Client: My target is corrinoid adenosyltransferase: MSIITRRGDDGHTDTMYGGRMPKNSPNVVACGCVDELTSALGMVRVAGVPDEMVEHIATIQKHLISLMGLLSVPEEKREKYLADGYPSLTQEELDWLESIAVEMPTKFEGWVLPGASGHPGAAWLDMARTVCRRAELSAWALGDGASKEACRFLNRLSDILWLWARKLEK

My starting nanobody, numbered sequentially along its chain, is: QVQLQESGGGLVQAGGSLRLSCAASGSIESIIFVGWYRQAPGKQRELVAVINPVGTNYADSVKGRFTISRDNAKNTVYLQMDSLRPEDTAVYYCNAMWKQRLGQAYWGQGTQVTVSS

Backbone model:
């Protein structure tokens, strides 16, 4: 079955509440960055990382997909999207994310260049980290348009990806 | 061409049940969300139920009576509607957003549900 369509060929995309917006809008750009992040995390999952880390990444990917829904909504319709009750990131998800970071106290020494250890999972975690930072910046660029929980989630996630990479390099 | 096709509407007595189907062209595993909306004559379209990878949610007016679910093998999302009331009478629409087409939402053509007293 083909999912190829031509509706976006004029440089615009349909929004979920009717109307259209340019594909270069900050909303669509932020969505694309988060989508790229889910793909980079997909590479981590297949790069020889521990099973517990794979489980956390799958959960993170589900939350990132939920975030794409919110980011795809034009600013003037965001209140309606939230009032409609789409399952979304909340403080609960931030608390969960912080709880898995606390499980990783470790000592870090010197400079570590991505890929220097030869561990493919660590290298992909460093890649995912940088993609995550770009996604976070693109979400903050929406100003009041992104929820603070979403931006904080992305910020915290980038720290966790860094820590995980350092852990695997040992 | 991405399309959504609703089915399962009809006439039912109050207290009865219907199951609506939203069949998608393409894999629903790539869908960011599927929502069921309804629109009664002279009223605005309102969300009834939504499903995404992290959960489901329902309008207060249907909680406990309606259930949204997905069947990946049939590429279909369902709305099970129990304990139907005359005020549930509306055209029911599904909408979805695909991961491959971020920001682009798709709507079905709608299916009529009529609940007689």
């Amino acid at each position: 079955m083909s999912i190829i369509t031509r509706r976006g060929d004029d440089g615009h995309t349909d929004t979920m509440y009717g109307g259209r917006m340019p594909k270069n809008s900050p909303n669509v750009v932020a969505c694309g960055c988060v989508d790229e992040l889910t793909s980079a995390l997909g590479m981590v999952r297949v790069a020889g990382v521990p099973d517990e880390m794979v489980e956390h990444i799958a959960t993170i990917q589900k939350h990132l997909i939920s975030l794409m829904g919110l980011l795809s909504v034009p600013e003037e319709k965001r209140e309606k999207y939230l009032a409609d009750g789409y399952p979304s990131l909340t403080q609960e998800e931030l608390d969960w994310l912080e709880s898995i970071a606390v499980e990783m106290p470790t000592k870090f020494e010197g400079w570590v260049l991505p890929g220097a250890s030869g561990h493919p999972g660590a290298a992909w975690l460093d890649m995912a980290r940088t993609v995550c930072r770009r996604a976070e910046l693109s979400a903050w660029a929406l100003g009041d348009g992104a929820s603070k929980e979403a931006c904080r989630f992305l910020n915290r996630l980038s720290d966790i990806l860094w820590l995980w990479a350092r852990k695997l390099e040992k | 061409q991405v399309q959504l096709q609703e089915s399962g509407g009809g006439l039912v007595q109050a207290g009865g049940s219907l199951r609506l189907s939203c069949a998608a062209s393409g894999s629903i595993e790539s869908i960011i969300f599927v929502g069921w909306y309804r629109q009664a004559p002279g009223k605005q379209r309102e969300l009834v139920a939504v499903i995404n990878p992290v959960g489901t949610n329902y309008a207060d007016s249907v909680k406990g009576r309606f259930t949204i679910s997905r069947d990946n093998a049939k590429n279909t999302v369902y709305l099970q509607m129990d304990s139907l009331r005359p005020e549930d009478t509306a055209v029911y629409y599904c909408n979805a957003m695909w991961k491959q087409r971020l920001g682009q939402a798709y709507w079905g053509q709608g299916t009529q549900v009529t609940v007689s007293s």

Consultant: Every structure and every change in binding discussed here is predicted, not measured.

Client: I need a binder at least as good as the starting one. Does Tyr106Phe clear that bar?

Consultant: Yes, it is predicted to match it. Neither ring at this CDR3 position makes steady contact with the target, so the hydroxyl seems dispensable. The starting design remains the incumbent.

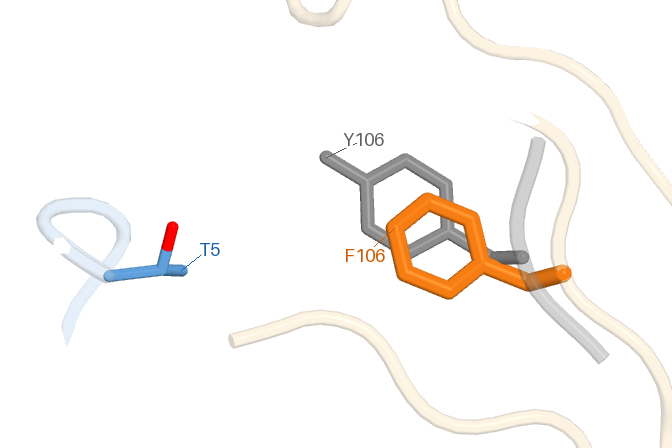
Tyr106Phe near target Thr5, with the old side chain in gray, the new one in orange and the target in blue. Dashes in these pictures mark polar contacts in a single prediction; the text goes by what most predictions agree on, which may be fewer bonds.

Client: Is Asn57Lys an improvement or a regression?

Consultant: A predicted regression. In CDR2, Asn57 hydrogen-bonds to the backbone of target Gly85 and rests against Gly85 and Pro87. The mutant has no reliable pose, so I can only infer that a long, charged lysine suits this loop less well than a short amide. Asn57 stays.

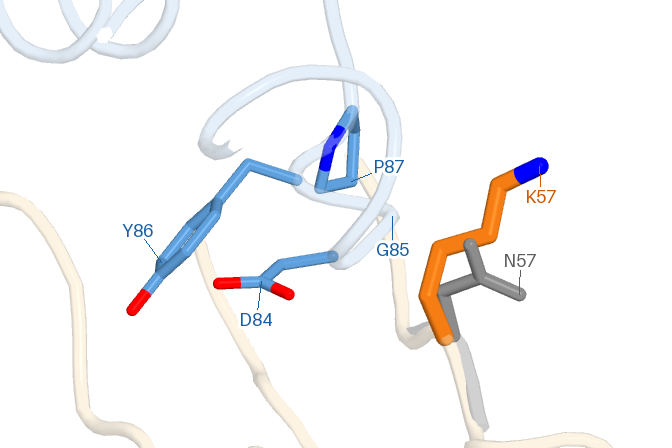
Asn57Lys beside target Asp84, Gly85, Tyr86 and Pro87.

Client: Can I order Pro53Gly without worrying about losing binding?

Consultant: No, binding is expected to drop. Pro53, also in CDR2, lies against Lys62 and Ile65 on a target helix. Glycine has no side chain to offer them and may loosen the loop, though the mutant's placement is too uncertain to confirm that. Proline stays.

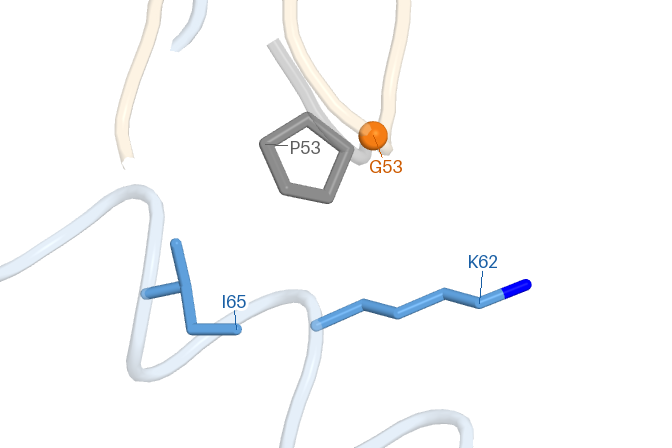
Pro53Gly beside target Lys62 and Ile65.

Client: If the binder carried Val34Ala, would it bind more strongly?

Consultant: Yes, predicted binding gets stronger. Neither residue at this CDR1 position steadily touches the target. However, binder Phe33 now reaches target Gly69, and binder Gln104 gains hydrogen bonds to target Thr13 and the Asp14 backbone. The smaller side chain may let the loops settle differently. This mutant becomes the incumbent.

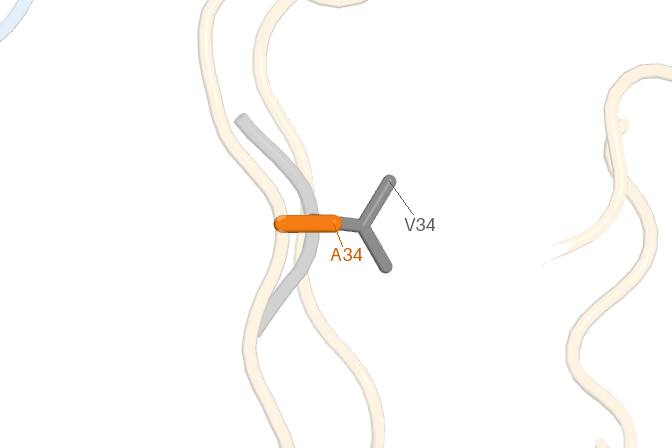
Val34Ala, with no target residue near enough to draw.

Client: Should I expect Ala105Phe to boost binding?

Consultant: No, expect no real change. In CDR3, Ala105 touches target Met16 and shares a backbone hydrogen bond with Asp14. Phenylalanine lies against Thr15 and Met16 but loses that bond, while binder Ile32, Met97 and Gln100 lose contact with target Met68, Ser72 and Ile3, respectively. Gains and losses seem to cancel, so the incumbent stands.

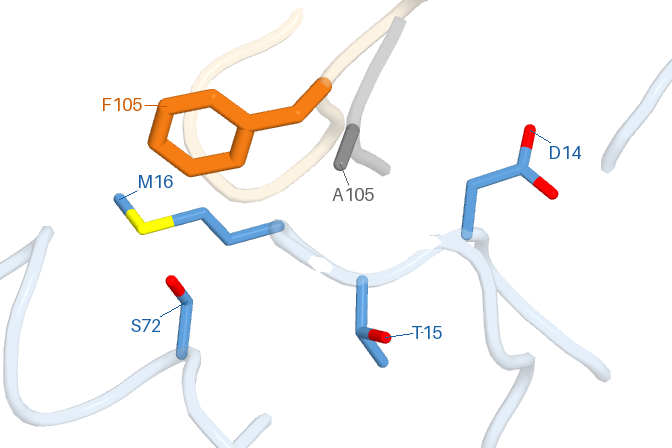
Ala105Phe among target Asp14, Thr15, Met16 and Ser72.

Client: Does Lys99Met + Gln104Tyr + Ala105Phe at least match the incumbent?

Consultant: Yes, it is predicted to surpass it by far. In CDR3, position 99 trades a salt bridge with target Asp35 for hydrophobic contact with Met68. Tyr104 gives up glutamine's contacts with target Arg7, Thr13 and Asp14 to touch and hydrogen-bond Thr5. Phe105 keeps a backbone bond to Asp14 and spreads across Met16, Tyr17 and Gly18.

Elsewhere, binder Phe33 gains contact with target Ile65 and Ser66, and binder Asn52 bonds to Ser66, although Ile32 loses its packing and Tyr37 its bond to target Tyr86. More buried nonpolar surface may explain the gain, but no single edit can take the credit, and Ala105Phe alone was neutral. All three carry forward.

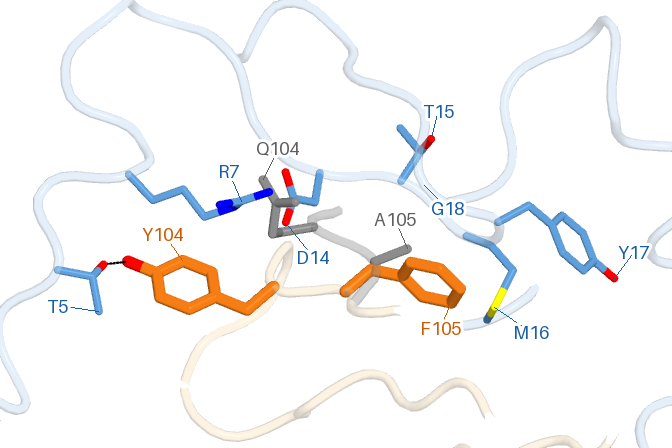
Gln104Tyr and Ala105Phe with target Thr5, Arg7 and Asp14 through Gly18.

Client: For binding, is Ile32Glu a step forward or back?

Consultant: A step forward, by prediction. Isoleucine and glutamate at this CDR1 position both only graze target Ile65, so the contacts don't explain it. Perhaps a charged group suits a spot that is no longer well buried. Glu32 joins the incumbent.

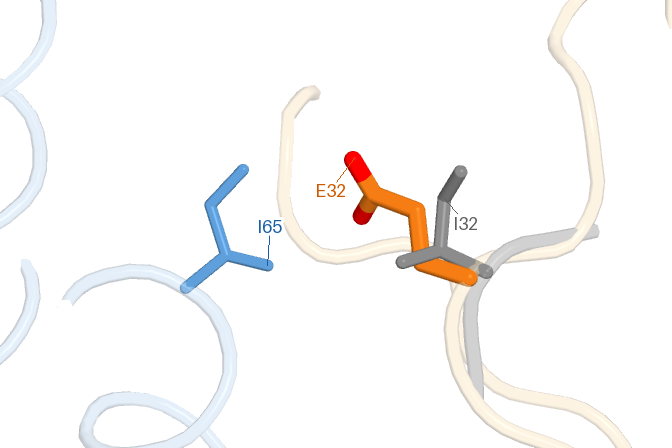
Ile32Glu near target Ile65.

Client: Can I order Arg101Tyr without risking binding?

Consultant: Yes, predicted binding holds steady. Arg101 in CDR3 touches target Ile3 and hydrogen-bonds to its backbone. Tyrosine merely brushes target Asp35, and binder Leu102 leaves target Cys31. Those contacts apparently add little, but with no gain, the incumbent keeps arginine.

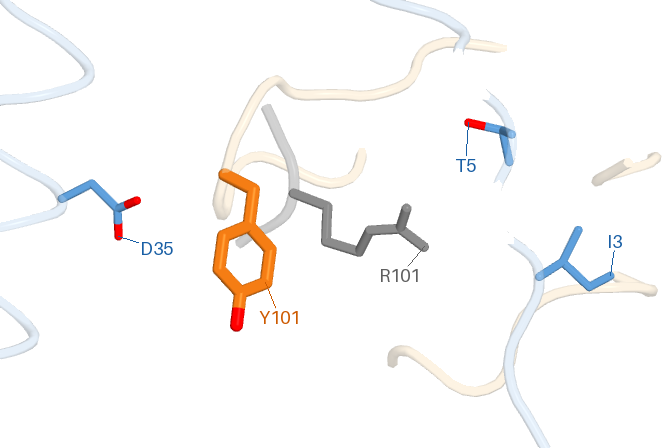
Arg101Tyr with target Ile3, Thr5 and Asp35.

Client: Would Phe33Tyr + Ile51Tyr + Phe105Met make binding stronger?

Consultant: No, it is predicted to weaken sharply. Tyr33 retains contact with target Met16, Gly69 and Tyr86, but replaces packing against Ile65 and Ser66 with hydrogen bonds to their backbone and that of Gly69. Position 51, in CDR2, hardly reaches target Tyr86 either way. Met105 keeps Met16 and Tyr17 but loses Gly18 and the Asp14 bond, and binder Trp107 loses its bond to the Tyr17 backbone.

Burying a hydroxyl or removing a ring could each be costly, and I can't separate the three edits. None is kept.

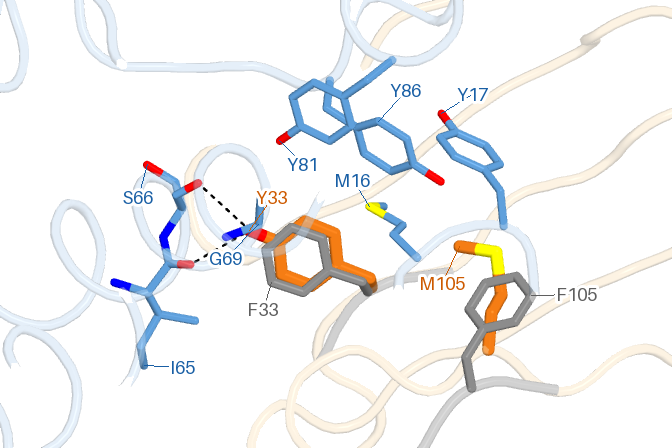
Phe33Tyr and Phe105Met with target Met16, Tyr17, Ile65, Ser66, Gly69, Tyr81 and Tyr86.

Client: Is a boost likely from Asn57Leu?

Consultant: No, expect a steep decline. In the incumbent, Asn57 hydrogen-bonds to the backbone of target Asp84. Leucine touches Gly85 and Pro87 but cannot make that bond, and the binder shifts. Its framework Tyr37 swaps target Asp84 for Tyr86, its Phe33 leaves Ile65, and new contacts with target Thr5 and Met16 apparently don't compensate. With lysine also faring worse, this site seems to prefer a short polar group, and Asn57 stays.

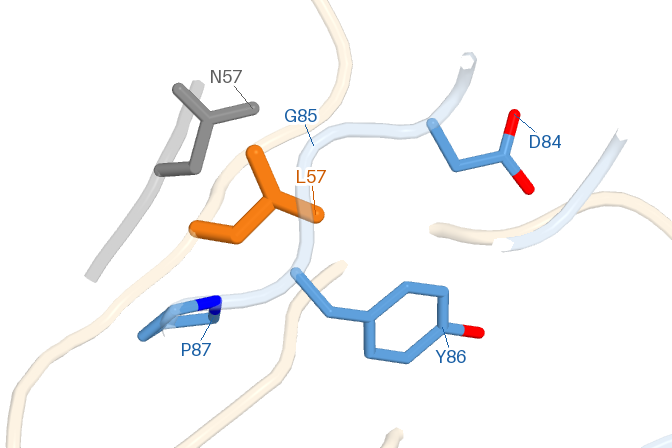
Asn57Leu beside target Asp84 through Pro87.

Client: I need to at least equal the incumbent. Does Phe105Leu manage that?

Consultant: No, the prediction falls short. Leucine holds only target Tyr17, losing Met16, Gly18 and the Asp14 bond. Binder Trp107 also loses its bond to Tyr17, and binder Tyr37 its packing against target Asp84. In this arrangement of CDR3, a flat ring probably covers the surface better than a branched chain. Phe105 stays.

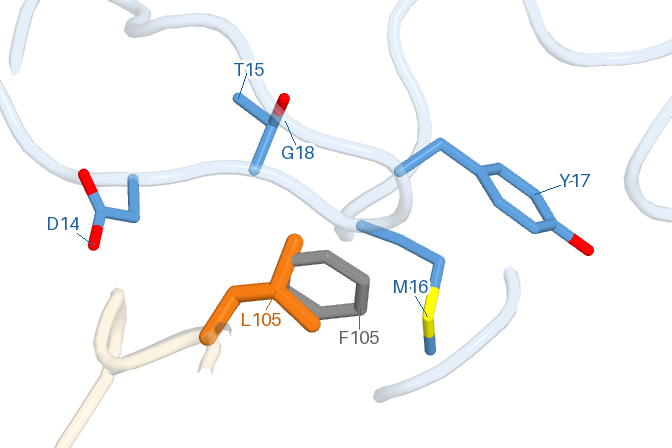
Phe105Leu with target Asp14 through Gly18.

Client: Is Pro53Ala an improvement or a regression?

Consultant: Neither; it is modelled as on par. Alanine touches target Lys62 and Ile65 just as proline does. Since glycine fared worse, a small side chain seems to matter more than the ring itself. The incumbent is unchanged.

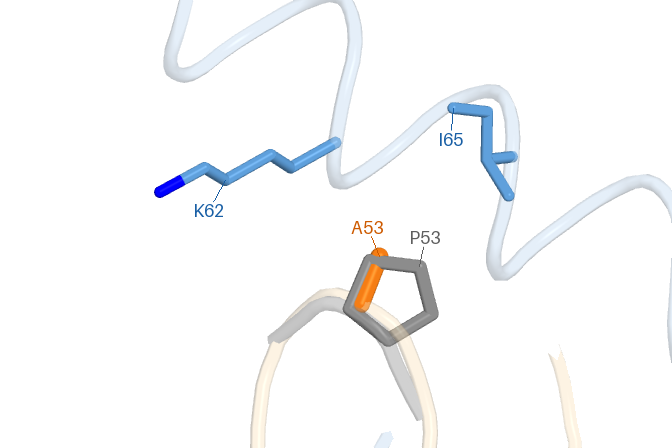
Pro53Ala beside target Lys62 and Ile65.

Client: Can I safely order Asn52Ser?

Consultant: No, predicted binding drops heavily. The Asn52 amide in CDR2 hydrogen-bonds to both target Ser66 and the Pro87 backbone, bridging a helix and a loop. Serine still touches Pro87 but makes neither bond, probably because it is too short. Asn52 stays.

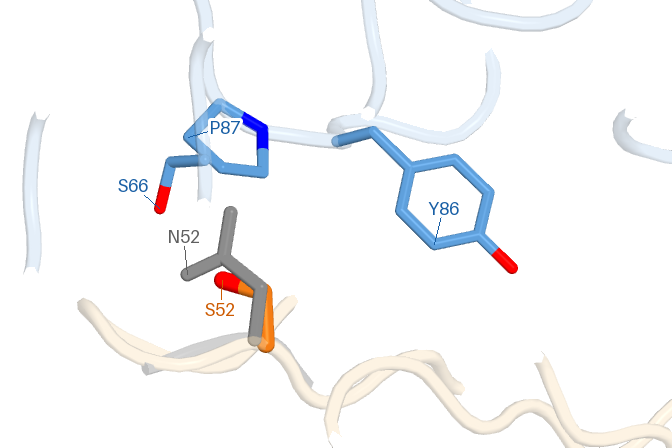
Asn52Ser with target Ser66, Tyr86 and Pro87.

Client: If the binder carried Gly103Arg, would its grip tighten?

Consultant: Yes, it is predicted to. Gly103 in CDR3 bonds through its backbone to target Thr13 and Asp14, whereas arginine only skims Ile3, Thr5 and Asp14. The loop rearranges: Phe105 leaves target Met16, Tyr17 and Gly18, and Tyr104 takes over there. Binder Ile28 and Trp98 gain contact with target Ile3, and binder Val50 with Asp84. The benefit probably comes from this reshaping more than from arginine's own contacts. This mutant is the new incumbent.

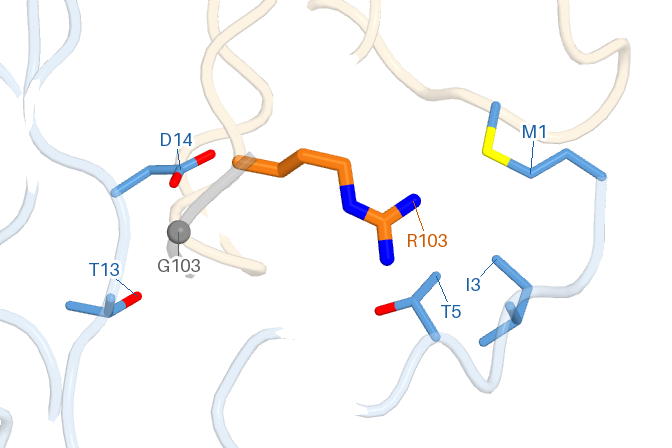
Gly103Arg near target Met1, Ile3, Thr5, Thr13 and Asp14.

Client: Should I expect Gly55Ala + Leu102Ile + Tyr104Thr to boost binding?

Consultant: No, expect a large decline. Ala55 in CDR2 adds packing against target Pro87, but Ile102 loses leucine's contact with Cys31 and backbone bond to Thr13. Thr104 keeps Asp14 and bonds to the Thr15 backbone, yet leaves Met16, Tyr17 and Gly18 uncovered. Binder Asn57 also moves its bond from target Asp84 to Gly85. Losing the ring is a plausible cause, though no edit is isolated. The incumbent stands.

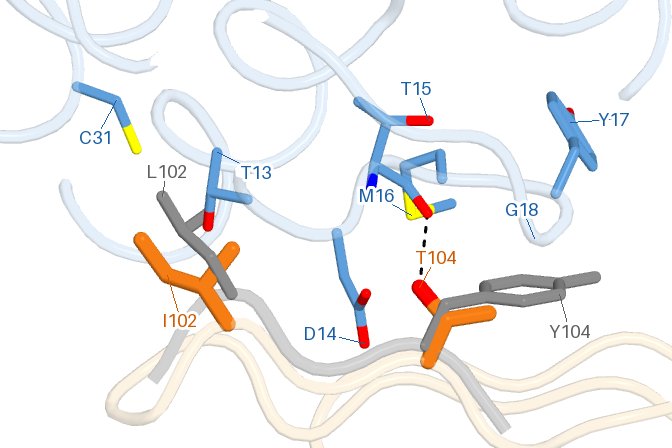
Leu102Ile and Tyr104Thr with target Thr13 through Gly18 and Cys31.

Client: Which design is best overall?

Consultant: The one carrying Ile32Glu + Val34Ala + Lys99Met + Gly103Arg + Gln104Tyr + Ala105Phe. It has a confidently modelled interface and is predicted to bind far better than the start: QVQLQESGGGLVQAGGSLRLSCAASGSIESIEFAGWYRQAPGKQRELVAVINPVGTNYADSVKGRFTISRDNAKNTVYLQMDSLRPEDTAVYYCNAMWMQRLRYFYWGQGTQVTVSS

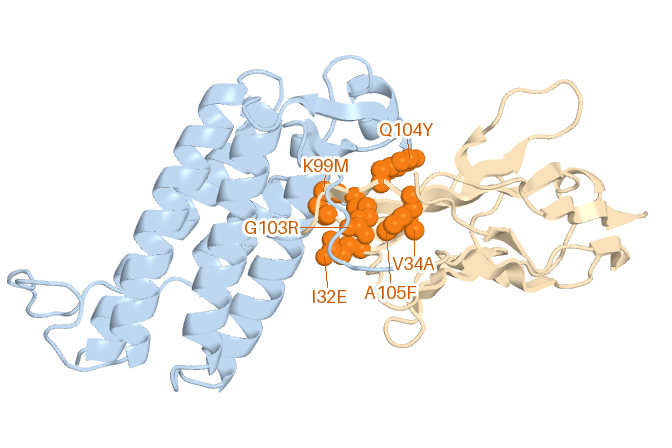
The final complex, with the target in pale blue, the binder in pale orange and the changed side chains as orange spheres.

Client: What does this target want from a binder?

Consultant: The predictions favor an aromatic ring from CDR3 over target Met16, Tyr17 and Gly18, finally supplied by Tyr104, with backbone bonds to Thr13 and Asp14. The best design faces the target's Ile65 to Gly69 helix with nonpolar Phe33 and Met99, and meets target Asp84 with Tyr37, though these roles are not tested singly.

In CDR2, they favor asparagine at 52 to bridge target Ser66 and Pro87, asparagine at 57 to bond to the backbone around Asp84, and proline or alanine at 53. Ala34, Glu32 and Arg103 help despite little direct contact, while positions 101 and 106 tolerate the aromatic swaps tried.

They argue against serine at 52, glycine at 53, lysine or leucine at 57, and replacing whichever ring covers target Met16 to Gly18 with a nonaromatic side chain.